Q: A methionine on a strand of ketosteroid isomerase, from the Telluria group, lies in the middle of the patch covered by a 68-residue helical minibinder.

The target is: MDAQDNKRLVLEGYRLFQSGDIPGMLAYAHDDAEWIGPDADAVPFAGSFHGKAEVGRFFSELLTAMHPTRFVIKDVIAENDKVVVLGEAMWMVRATGHTYDSQWVHVFTMRDDKFIRVDSLYDTASAERAFRPDRPDLTAAASALRH

The starting binder is: SKEELFDKIVYLTYRLAKKGESKEEIFKILKDHLRVLYEVNPDLPVKPEDFDEFIKRAIERYEELLNQ

Backbone model:
């Protein structure tokens, strides 16, 4: 599988995710797939998930906890067995009603037309703040608009 | 409170506009956002039949703040 084929498969995975077809997206995961995310104490889907079943639980926990108010792919770079995706998101945390902005990066490692590993990076500080019930006052937000 | 929600929606308008979203797309996103908030909290101080006017007012408020 060349890098352009890997790029196409990854982009199809995002299309399925954005359409809400999580089972279709998971068909692109190896049985031994890993999702490696950063630690974040307040974030219920933080950390790492090993095997396709746990990766499925990651997506279930993420979508149970958050709504994707905005999710945009900004750039895609593919070389050898790697696909690097740079993007932006805005999430609403359902339990608190708070939102946060995050730039994010996913590094896919591809094998046999499936991903075997995703290294995920995002703004953990903003995510943790949004999950806490006591978050910054809108007065600070209004001040930001005036500057 | 309704006032607190309004201020949050004005701030969200600012954040979306800063990301380059059009006014039309911002309206759609804000309506979806309020729909989901209402699903998780039916005591939301704005009811679905009032979402369009509430969002319109919030976008107008954002536009007013731009002129300051």
């Amino acid at each position: 599988m060349d890098a352009q084929d890997n790029k196409r498969l990854v982009l199809e995975g995002y299309r399925l995710f954005q359409s809400g077809d999580i089972p279709g997206m998971l068909a692109y995961a190896h049985d031994d797939a890993e999702w490696i995310g950063p630690d974040a104490d307040a974030v219920p889907f933080a950390g790492s998930f090993h095997g396709k079943a746990e990766v499925g639980r990651f997506f279930s926990e993420l979508l149970t906890a958050m709504h994707p108010t905005r999710f945009v792919i900004k750039d895609v770079i593919a070389e050898n067995d790697k696909v690097v995706v740079l993007g932006e998101a805005m999430w609403m945390v359902r339990a608190t009603g708070h939102t946060y902005d995050s730039q994010w990066v996913h590094v896919f490692t591809m094998r046999d037309d499936k991903f075997i590993r995703v290294d995920s990076l995002y703004d953990t500080a903003s995510a943790e703040r949004a999950f806490r019930p006591d978050r910054p006052d809108l007065t600070a937000a209004a001040s930001a608009l005036r500057h | 409170s309704k006032e607190e929600l309004f201020d949050k929606i004005v701030y969200l308008t600012y954040r979306l506009a800063k990301k380059g979203e059009s006014k039309e797309e911002i309206f759609k996103i804000l309506k979806d956002h309020l729909r989901v908030l209402y699903e998780v909290n039916p005591d939301l101080p704005v009811k679905p039949e009032d979402f369009d006017e509430f969002i319109k007012r919030a976008i107008e408020r954002y536009e007013e703040l731009l002129n300051q």

How do they meet?

A: The binder's first two helices lie across that methionine, the target's Met90, and its neighbor Met92. Around them are the target's Arg70, Arg94 and Asp101. Every structure and binding outcome here is computed, with nothing measured. Each variant is compared with its parent, the best binder so far, and changes always refer to binder residues.

Q: What does Tyr14→Asp + Arg15→Lys + Lys19→Arg do?

A: Predicted binding stays about level, and the parent is kept. Asp14 loses tyrosine's contact with target Leu145. Lys15 still touches target Asp101 but gives up arginine's salt bridge to it, hydrogen bond to Thr99 and packing on Met90. The pose shifts, and Arg19 bridges to the target's Glu88 and Asp101, perhaps compensating, though it sits near the like charge of Arg70.

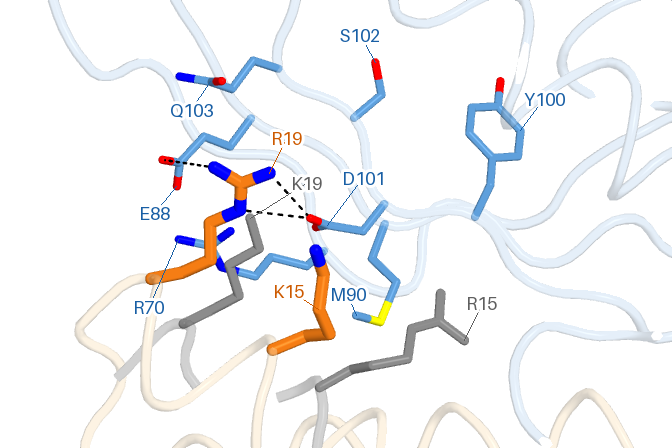
Lys19→Arg and Arg15→Lys near target Arg70, Glu88, Met90 and Asp101, with old side chains gray, new ones orange and target residues blue. In every panel, a dashed line is a polar contact in that particular model; the discussion ignores those that don't recur across predictions.

Q: And Asp7→Glu + Glu21→Asn + Leu37→Ala?

A: Predicted binding is weaker, with no reliable pose. In the parent, Asp7 touches target Leu138, Glu21 pairs with target Arg70, and Leu37 rests on target Met92. Removing a charge and shrinking a hydrophobic side chain could both contribute.

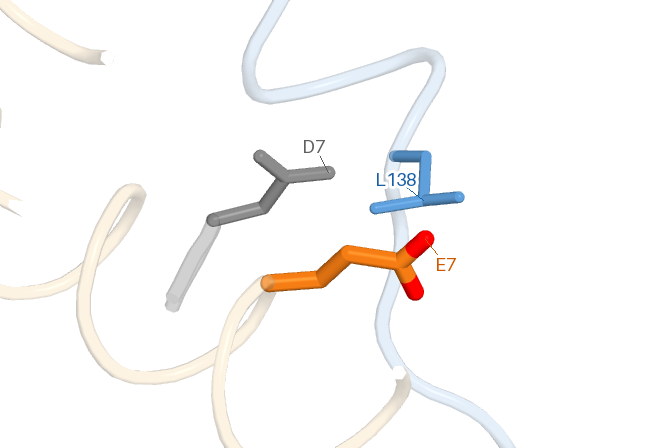
Asp7→Glu beside target Leu138.

Q: How does Arg15→Tyr + Glu21→Tyr fare?

A: It is predicted to bind more weakly, and its placement is uncertain. Neutral tyrosines cannot reproduce the salt bridges to the target's Asp101 and Arg70, a plausible cause.

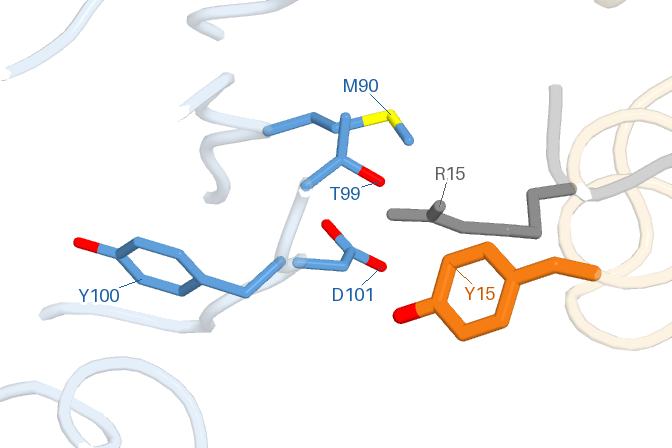
Arg15→Tyr near target Met90, Thr99 and Asp101.

Q: What about Glu4→His alone?

A: Predicted binding is essentially unchanged, so the parent stays. Either side chain only grazes target Leu138.

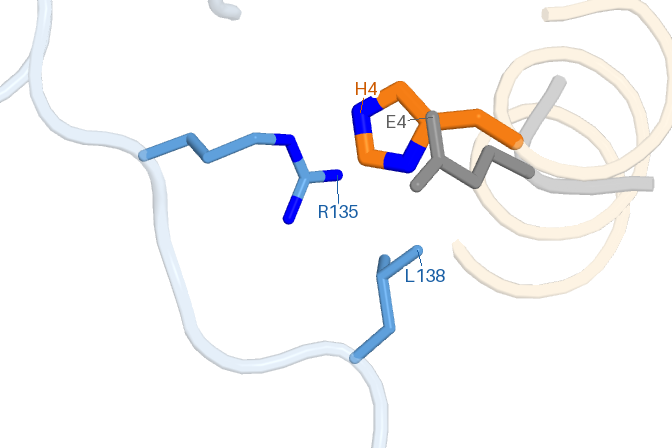
Glu4→His near target Arg135 and Leu138.

Q: What comes of Val10→Ala + Leu12→Tyr + Val36→Ile?

A: The prediction is weaker binding, without a settled pose. The parent's Val10 hardly reaches target Leu145, but Leu12 lies on target Met90 and Val36 on target His67 and Met92. Larger side chains may crowd those spots.

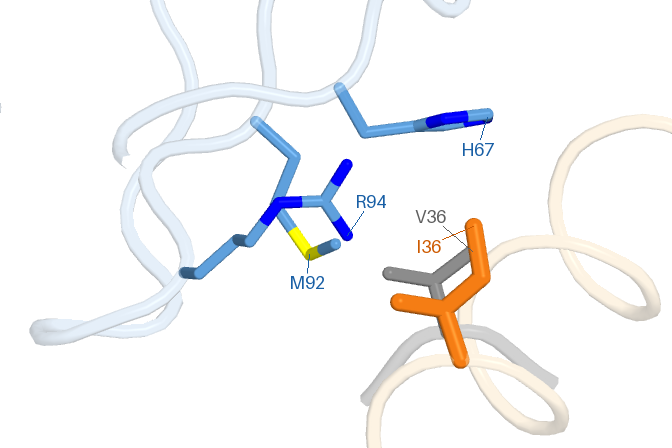
Val36→Ile beside target His67, Met92 and Arg94.

Q: And Tyr11→Val + Arg15→Lys + Glu21→Gln?

A: This gives weaker predicted binding and no trustworthy arrangement. Valine may fall short of target Ala141, which Tyr11 touches, and glutamine lacks the charge to pair with target Arg70. Lys15 is tolerated in the first variant, so it need not be the cause.

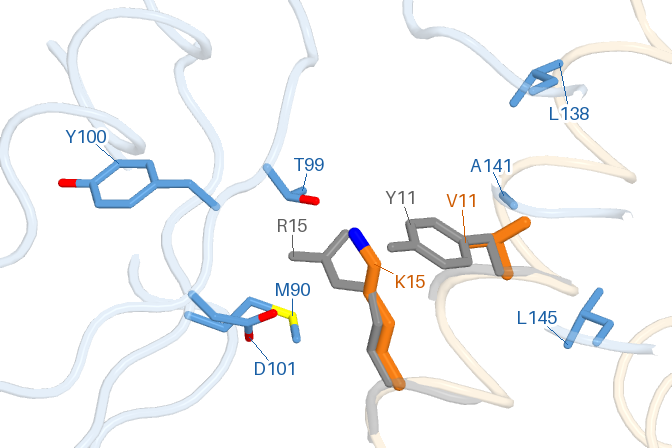
Arg15→Lys and Tyr11→Val near target Met90, Thr99, Asp101 and Ala141.

Q: What does Glu4→Asp + Leu12→Arg give?

A: Binding is predicted to weaken, and the pose is unresolved. Position 4 is peripheral, so the likelier cause is a charged side chain replacing leucine against the target's nonpolar Met90.

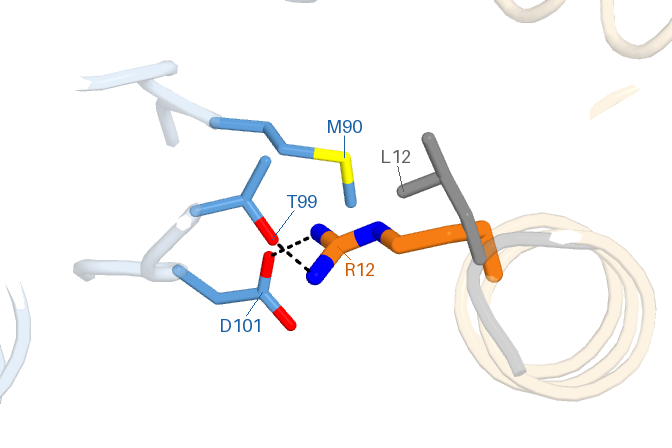
Leu12→Arg near target Met90, Thr99 and Asp101.

Q: How about Asp7→Arg + Leu16→Ile?

A: There is little difference in predicted binding, and the parent remains. Arg7 loses the contact with target Leu138, while Ile16 covers target Met90 as leucine does, preserving the hydrophobic pairing.

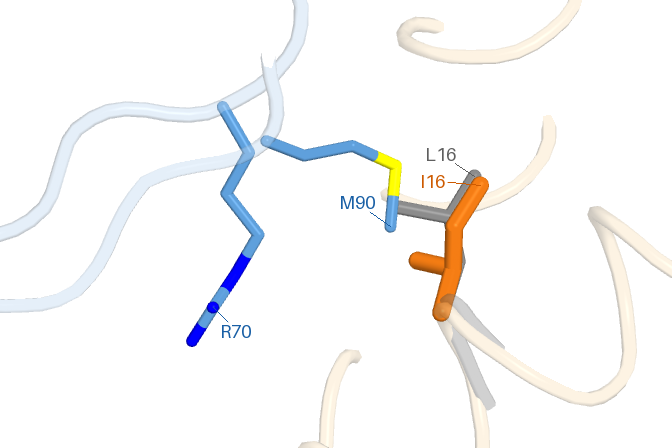
Leu16→Ile beside target Arg70 and Met90.

Q: And Lys8→Leu + Tyr14→Met?

A: Predicted binding holds steady, and neither change is kept. Position 8 trades target Leu138 for Asp137, and position 14 trades target Leu145 for Ala144, apparently even exchanges.

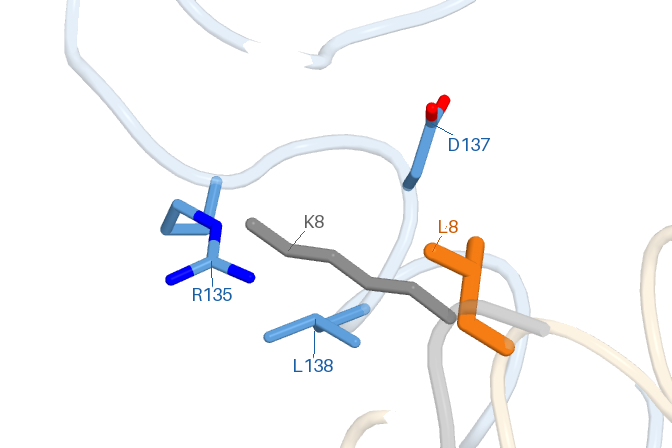
Lys8→Leu near target Arg135, Asp137 and Leu138.

Q: What happens with Val40→Asp?

A: Predicted binding is stronger, and this becomes the parent. Valine merely rests against target Arg94, whereas aspartate keeps that contact and adds a salt bridge, which probably explains the gain. The binder's His33 also gains a hydrogen bond to target Thr69.

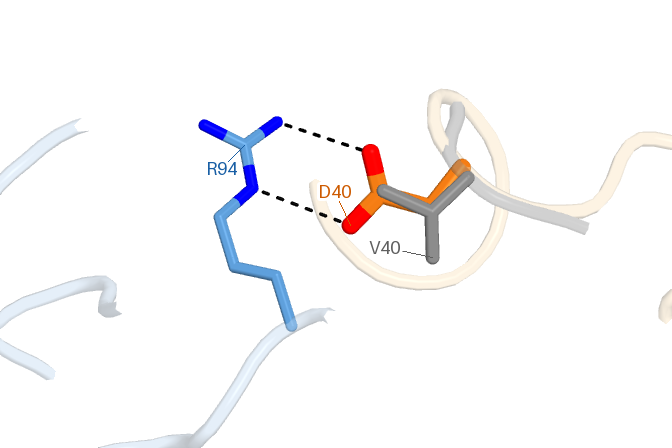
Val40→Asp beside target Arg94.

Q: What about Arg15→Val + Asp40→Gly?

A: Predicted binding is much weaker, and no dependable pose emerges. Valine cannot make arginine's polar bonds to the target's Thr99 and Asp101, and glycine has no side chain to offer target Arg94.

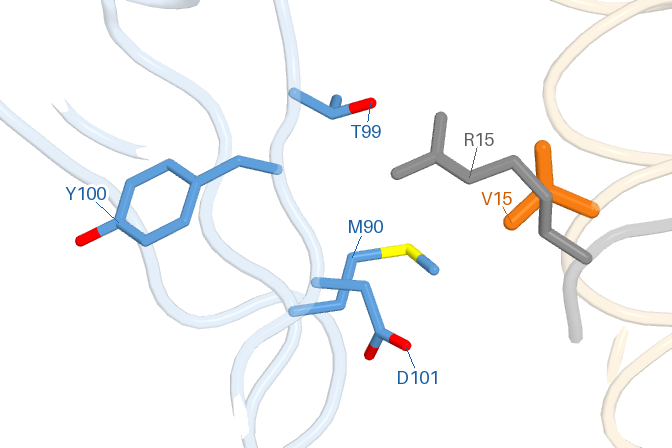
Arg15→Val near target Met90, Thr99 and Asp101.

Q: And Glu21→Gln by itself?

A: The variant is expected to bind more weakly. Gln21 still lies against target Arg70, but the salt bridge is gone, as is the contact between binder Tyr62 and target Leu145. Since the two side chains are similar in size, the charge seems to be what matters.

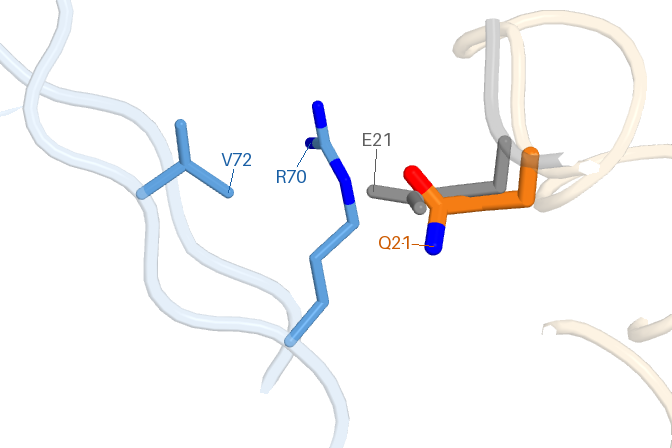
Glu21→Gln near target Arg70 and Val72.

Q: How does Lys19→Asp + Val36→Ser + Asp40→Lys do?

A: It is far weaker in predicted binding, with no convincing pose. Lys40 would put a positive charge by target Arg94, and Ser36 would offer less nonpolar surface to target Met92. Asp19, replacing a lysine that touches target Arg70, could sit near the target's acidic Glu88 and Asp101. Their separate effects are unknown.

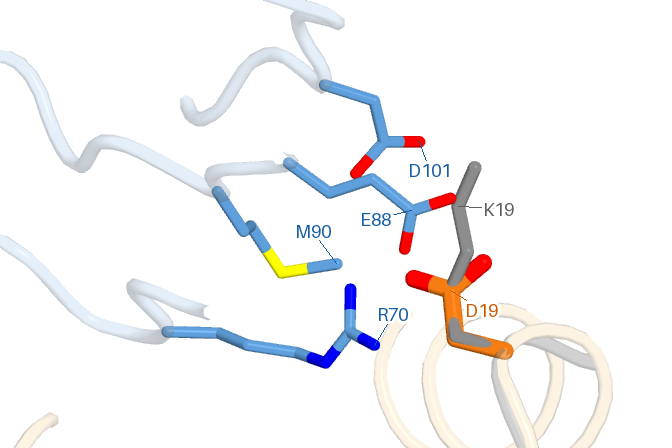
Lys19→Asp, laid onto the parent's pose, near target Arg70, Glu88, Met90 and Asp101.

Q: What does Lys8→Arg + Ile29→Tyr bring?

A: Stronger binding is predicted, and both changes carry forward. Arg8 loses lysine's contact with target Leu138 and finds no stable replacement. Tyr29 keeps isoleucine's contact with target Thr69 and extends to Arg70, while binder Leu12 gains target Thr99. An aromatic ring suits an arginine neighbor, but the tyrosine's share is not isolated.

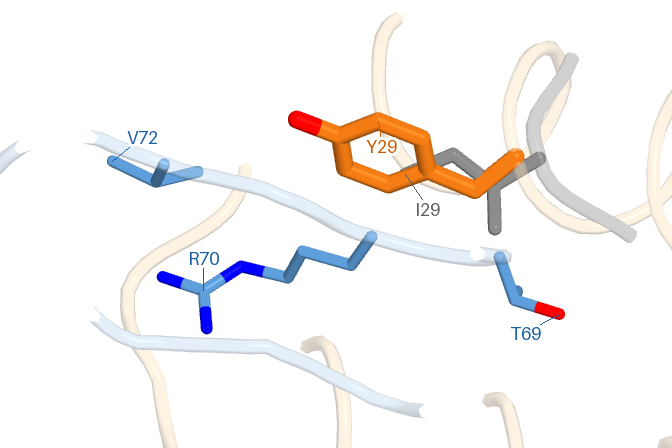
Ile29→Tyr near target Thr69, Arg70 and Val72.

Q: And Arg15→Glu + Glu21→Asp + Val36→Gly?

A: Predicted binding weakens sharply, leaving the placement in doubt. Glu15 would face the like charge of target Asp101, and the shorter Asp21 may struggle to reach target Arg70. Gly36 removes the side chain covering target Met92 and may loosen the binder's second helix.

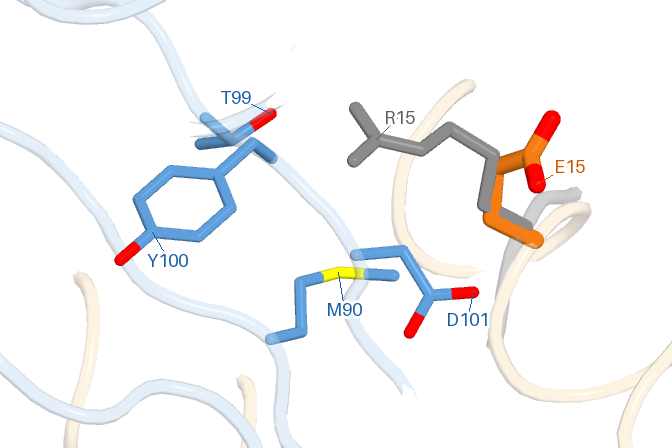
Arg15→Glu near target Met90, Thr99 and Asp101.

Q: What about Glu4→His + Asp43→Asn + Asp52→Ser?

A: The prediction is stronger binding, making this the parent. None of these positions touches the target consistently before or after, so the contacts do not explain it. All three changes remove negative charge, though His4 alone makes no difference in the starting binder.

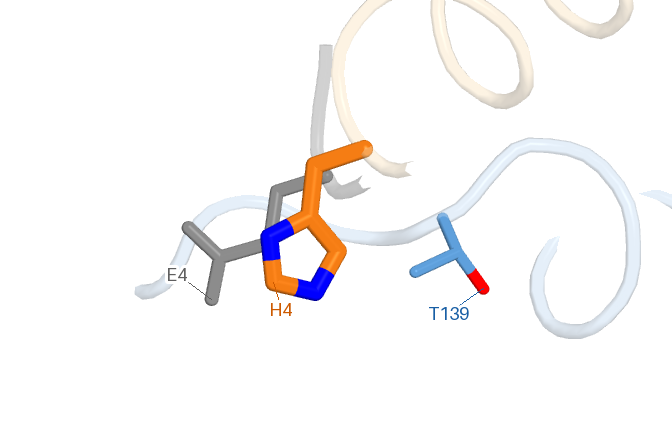
Glu4→His near target Thr139.

Q: How does Glu3→Lys + Arg8→Tyr + Asn41→Phe fare?

A: Predicted binding strengthens, and all three are kept. In this parent, Arg8 does reach the target, forming a salt bridge with Asp137 and a hydrogen bond to the Gly97 backbone. Tyr8 gives up the bridge, keeps the hydrogen bond and lies against the target's Thr139, Ala140 and Ala141. Phe41 reaches target Thr96 and Leu145, where asparagine has no lasting contact, while position 3 stays clear of the target.

The pose shifts too, bringing binder His4 against target Ser143 and Ala144 and giving binder Ser1 a backbone hydrogen bond with that alanine. The rings may help by covering small and nonpolar side chains, though no change can be credited alone.

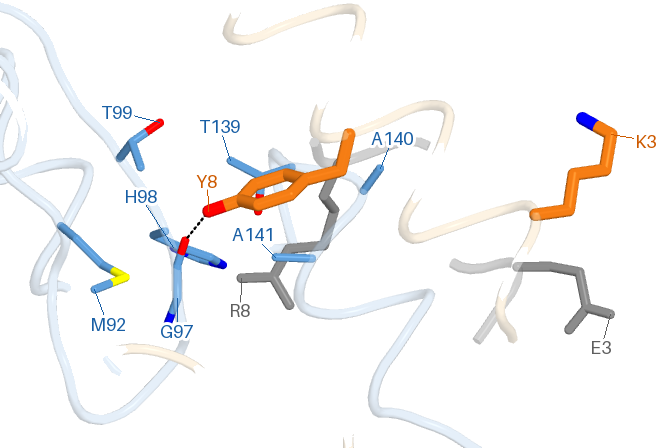
Arg8→Tyr and Glu3→Lys, with target Gly97, Thr139, Ala140 and Ala141.

Q: And Tyr8→Leu + Arg15→Lys + Val36→Leu?

A: Much weaker binding is predicted, with no well-defined pose. Leu8 lacks a hydroxyl for the target's Gly97 backbone, Lys15 has fewer hydrogen-bond donors than arginine, and Leu36 may crowd the target's His67, Met92 and Arg94. Leu8 and Lys15 are each tolerated in earlier variants, so the shifted pose or the combination may matter.

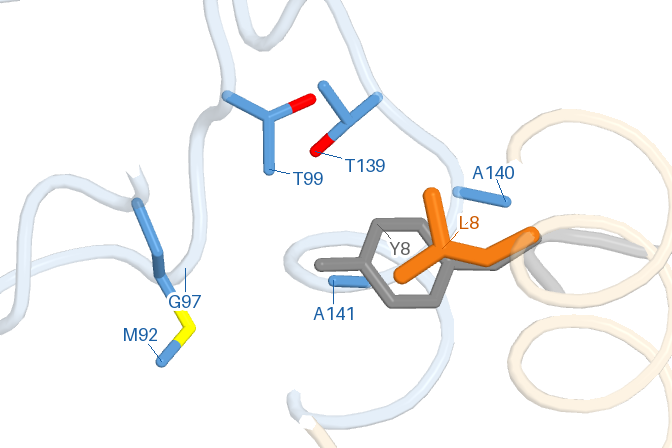
Tyr8→Leu, laid onto the parent's pose, near target Gly97, Thr139, Ala140 and Ala141.

Q: What does Arg15→Lys + His33→Lys + Phe41→His do?

A: Predicted binding is far weaker, and the binder cannot be placed with assurance. Besides altering position 15, this removes the histidine ring that hydrogen-bonds to target Thr69 and rests on Met92. It also puts a more polar ring where phenylalanine meets target Leu145. Any of these could contribute.

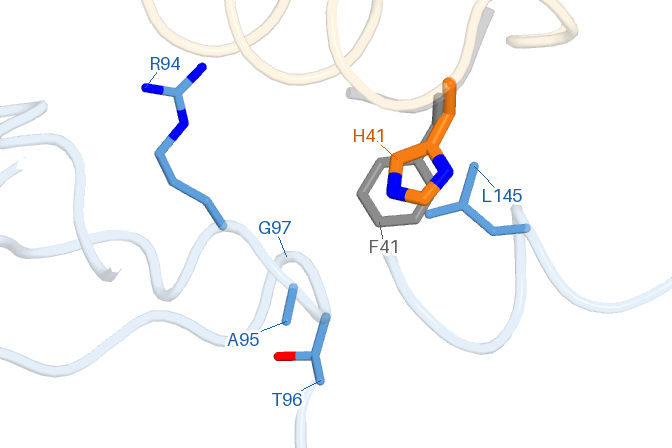
Phe41→His, laid onto the parent's pose, near target Arg94, Thr96 and Leu145.

Q: Which binder is best overall?

A: The one carrying Glu3→Lys + Glu4→His + Lys8→Tyr + Ile29→Tyr + Val40→Asp + Asn41→Phe + Asp43→Asn + Asp52→Ser. Its predicted binding is far stronger than the starting binder's, and its interface is modelled with confidence.

Its sequence is: SKKHLFDYIVYLTYRLAKKGESKEEIFKYLKDHLRVLYEDFPNLPVKPEDFSEFIKRAIERYEELLNQ

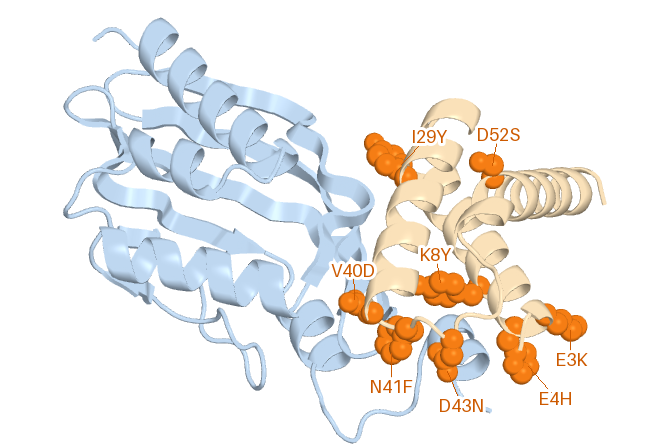
The final complex, with the target pale blue, the binder pale orange and side chains that differ from the start as orange spheres.

Q: What does this target want from a binder?

A: The predictions favor a nonpolar center ringed by matching charges. The binder's Leu12 and Leu16 cover target Met90, with isoleucine tolerated at 16, while His33, Val36 and Leu37 cover target Met92. The binder's Asp32 and His33 add hydrogen bonds to the target's His67 and Thr69.

The clearest evidence, from single changes, favors acids facing the target's arginines: Glu21 at Arg70 and Asp40 at Arg94, where binder Glu39 also forms a salt bridge. The binder's Arg15 serves the target's Met90, Thr99 and Asp101 together, and no variant replacing it comes out ahead. Aromatic rings at binder positions 8, 29 and 41 extend the interface, though each arrives with other changes.

The predictions argue against neutralizing or reversing those charges, and against putting charge, extra bulk or very small side chains over the methionines. Most of those warnings come from combined changes, so they are less certain for any one position.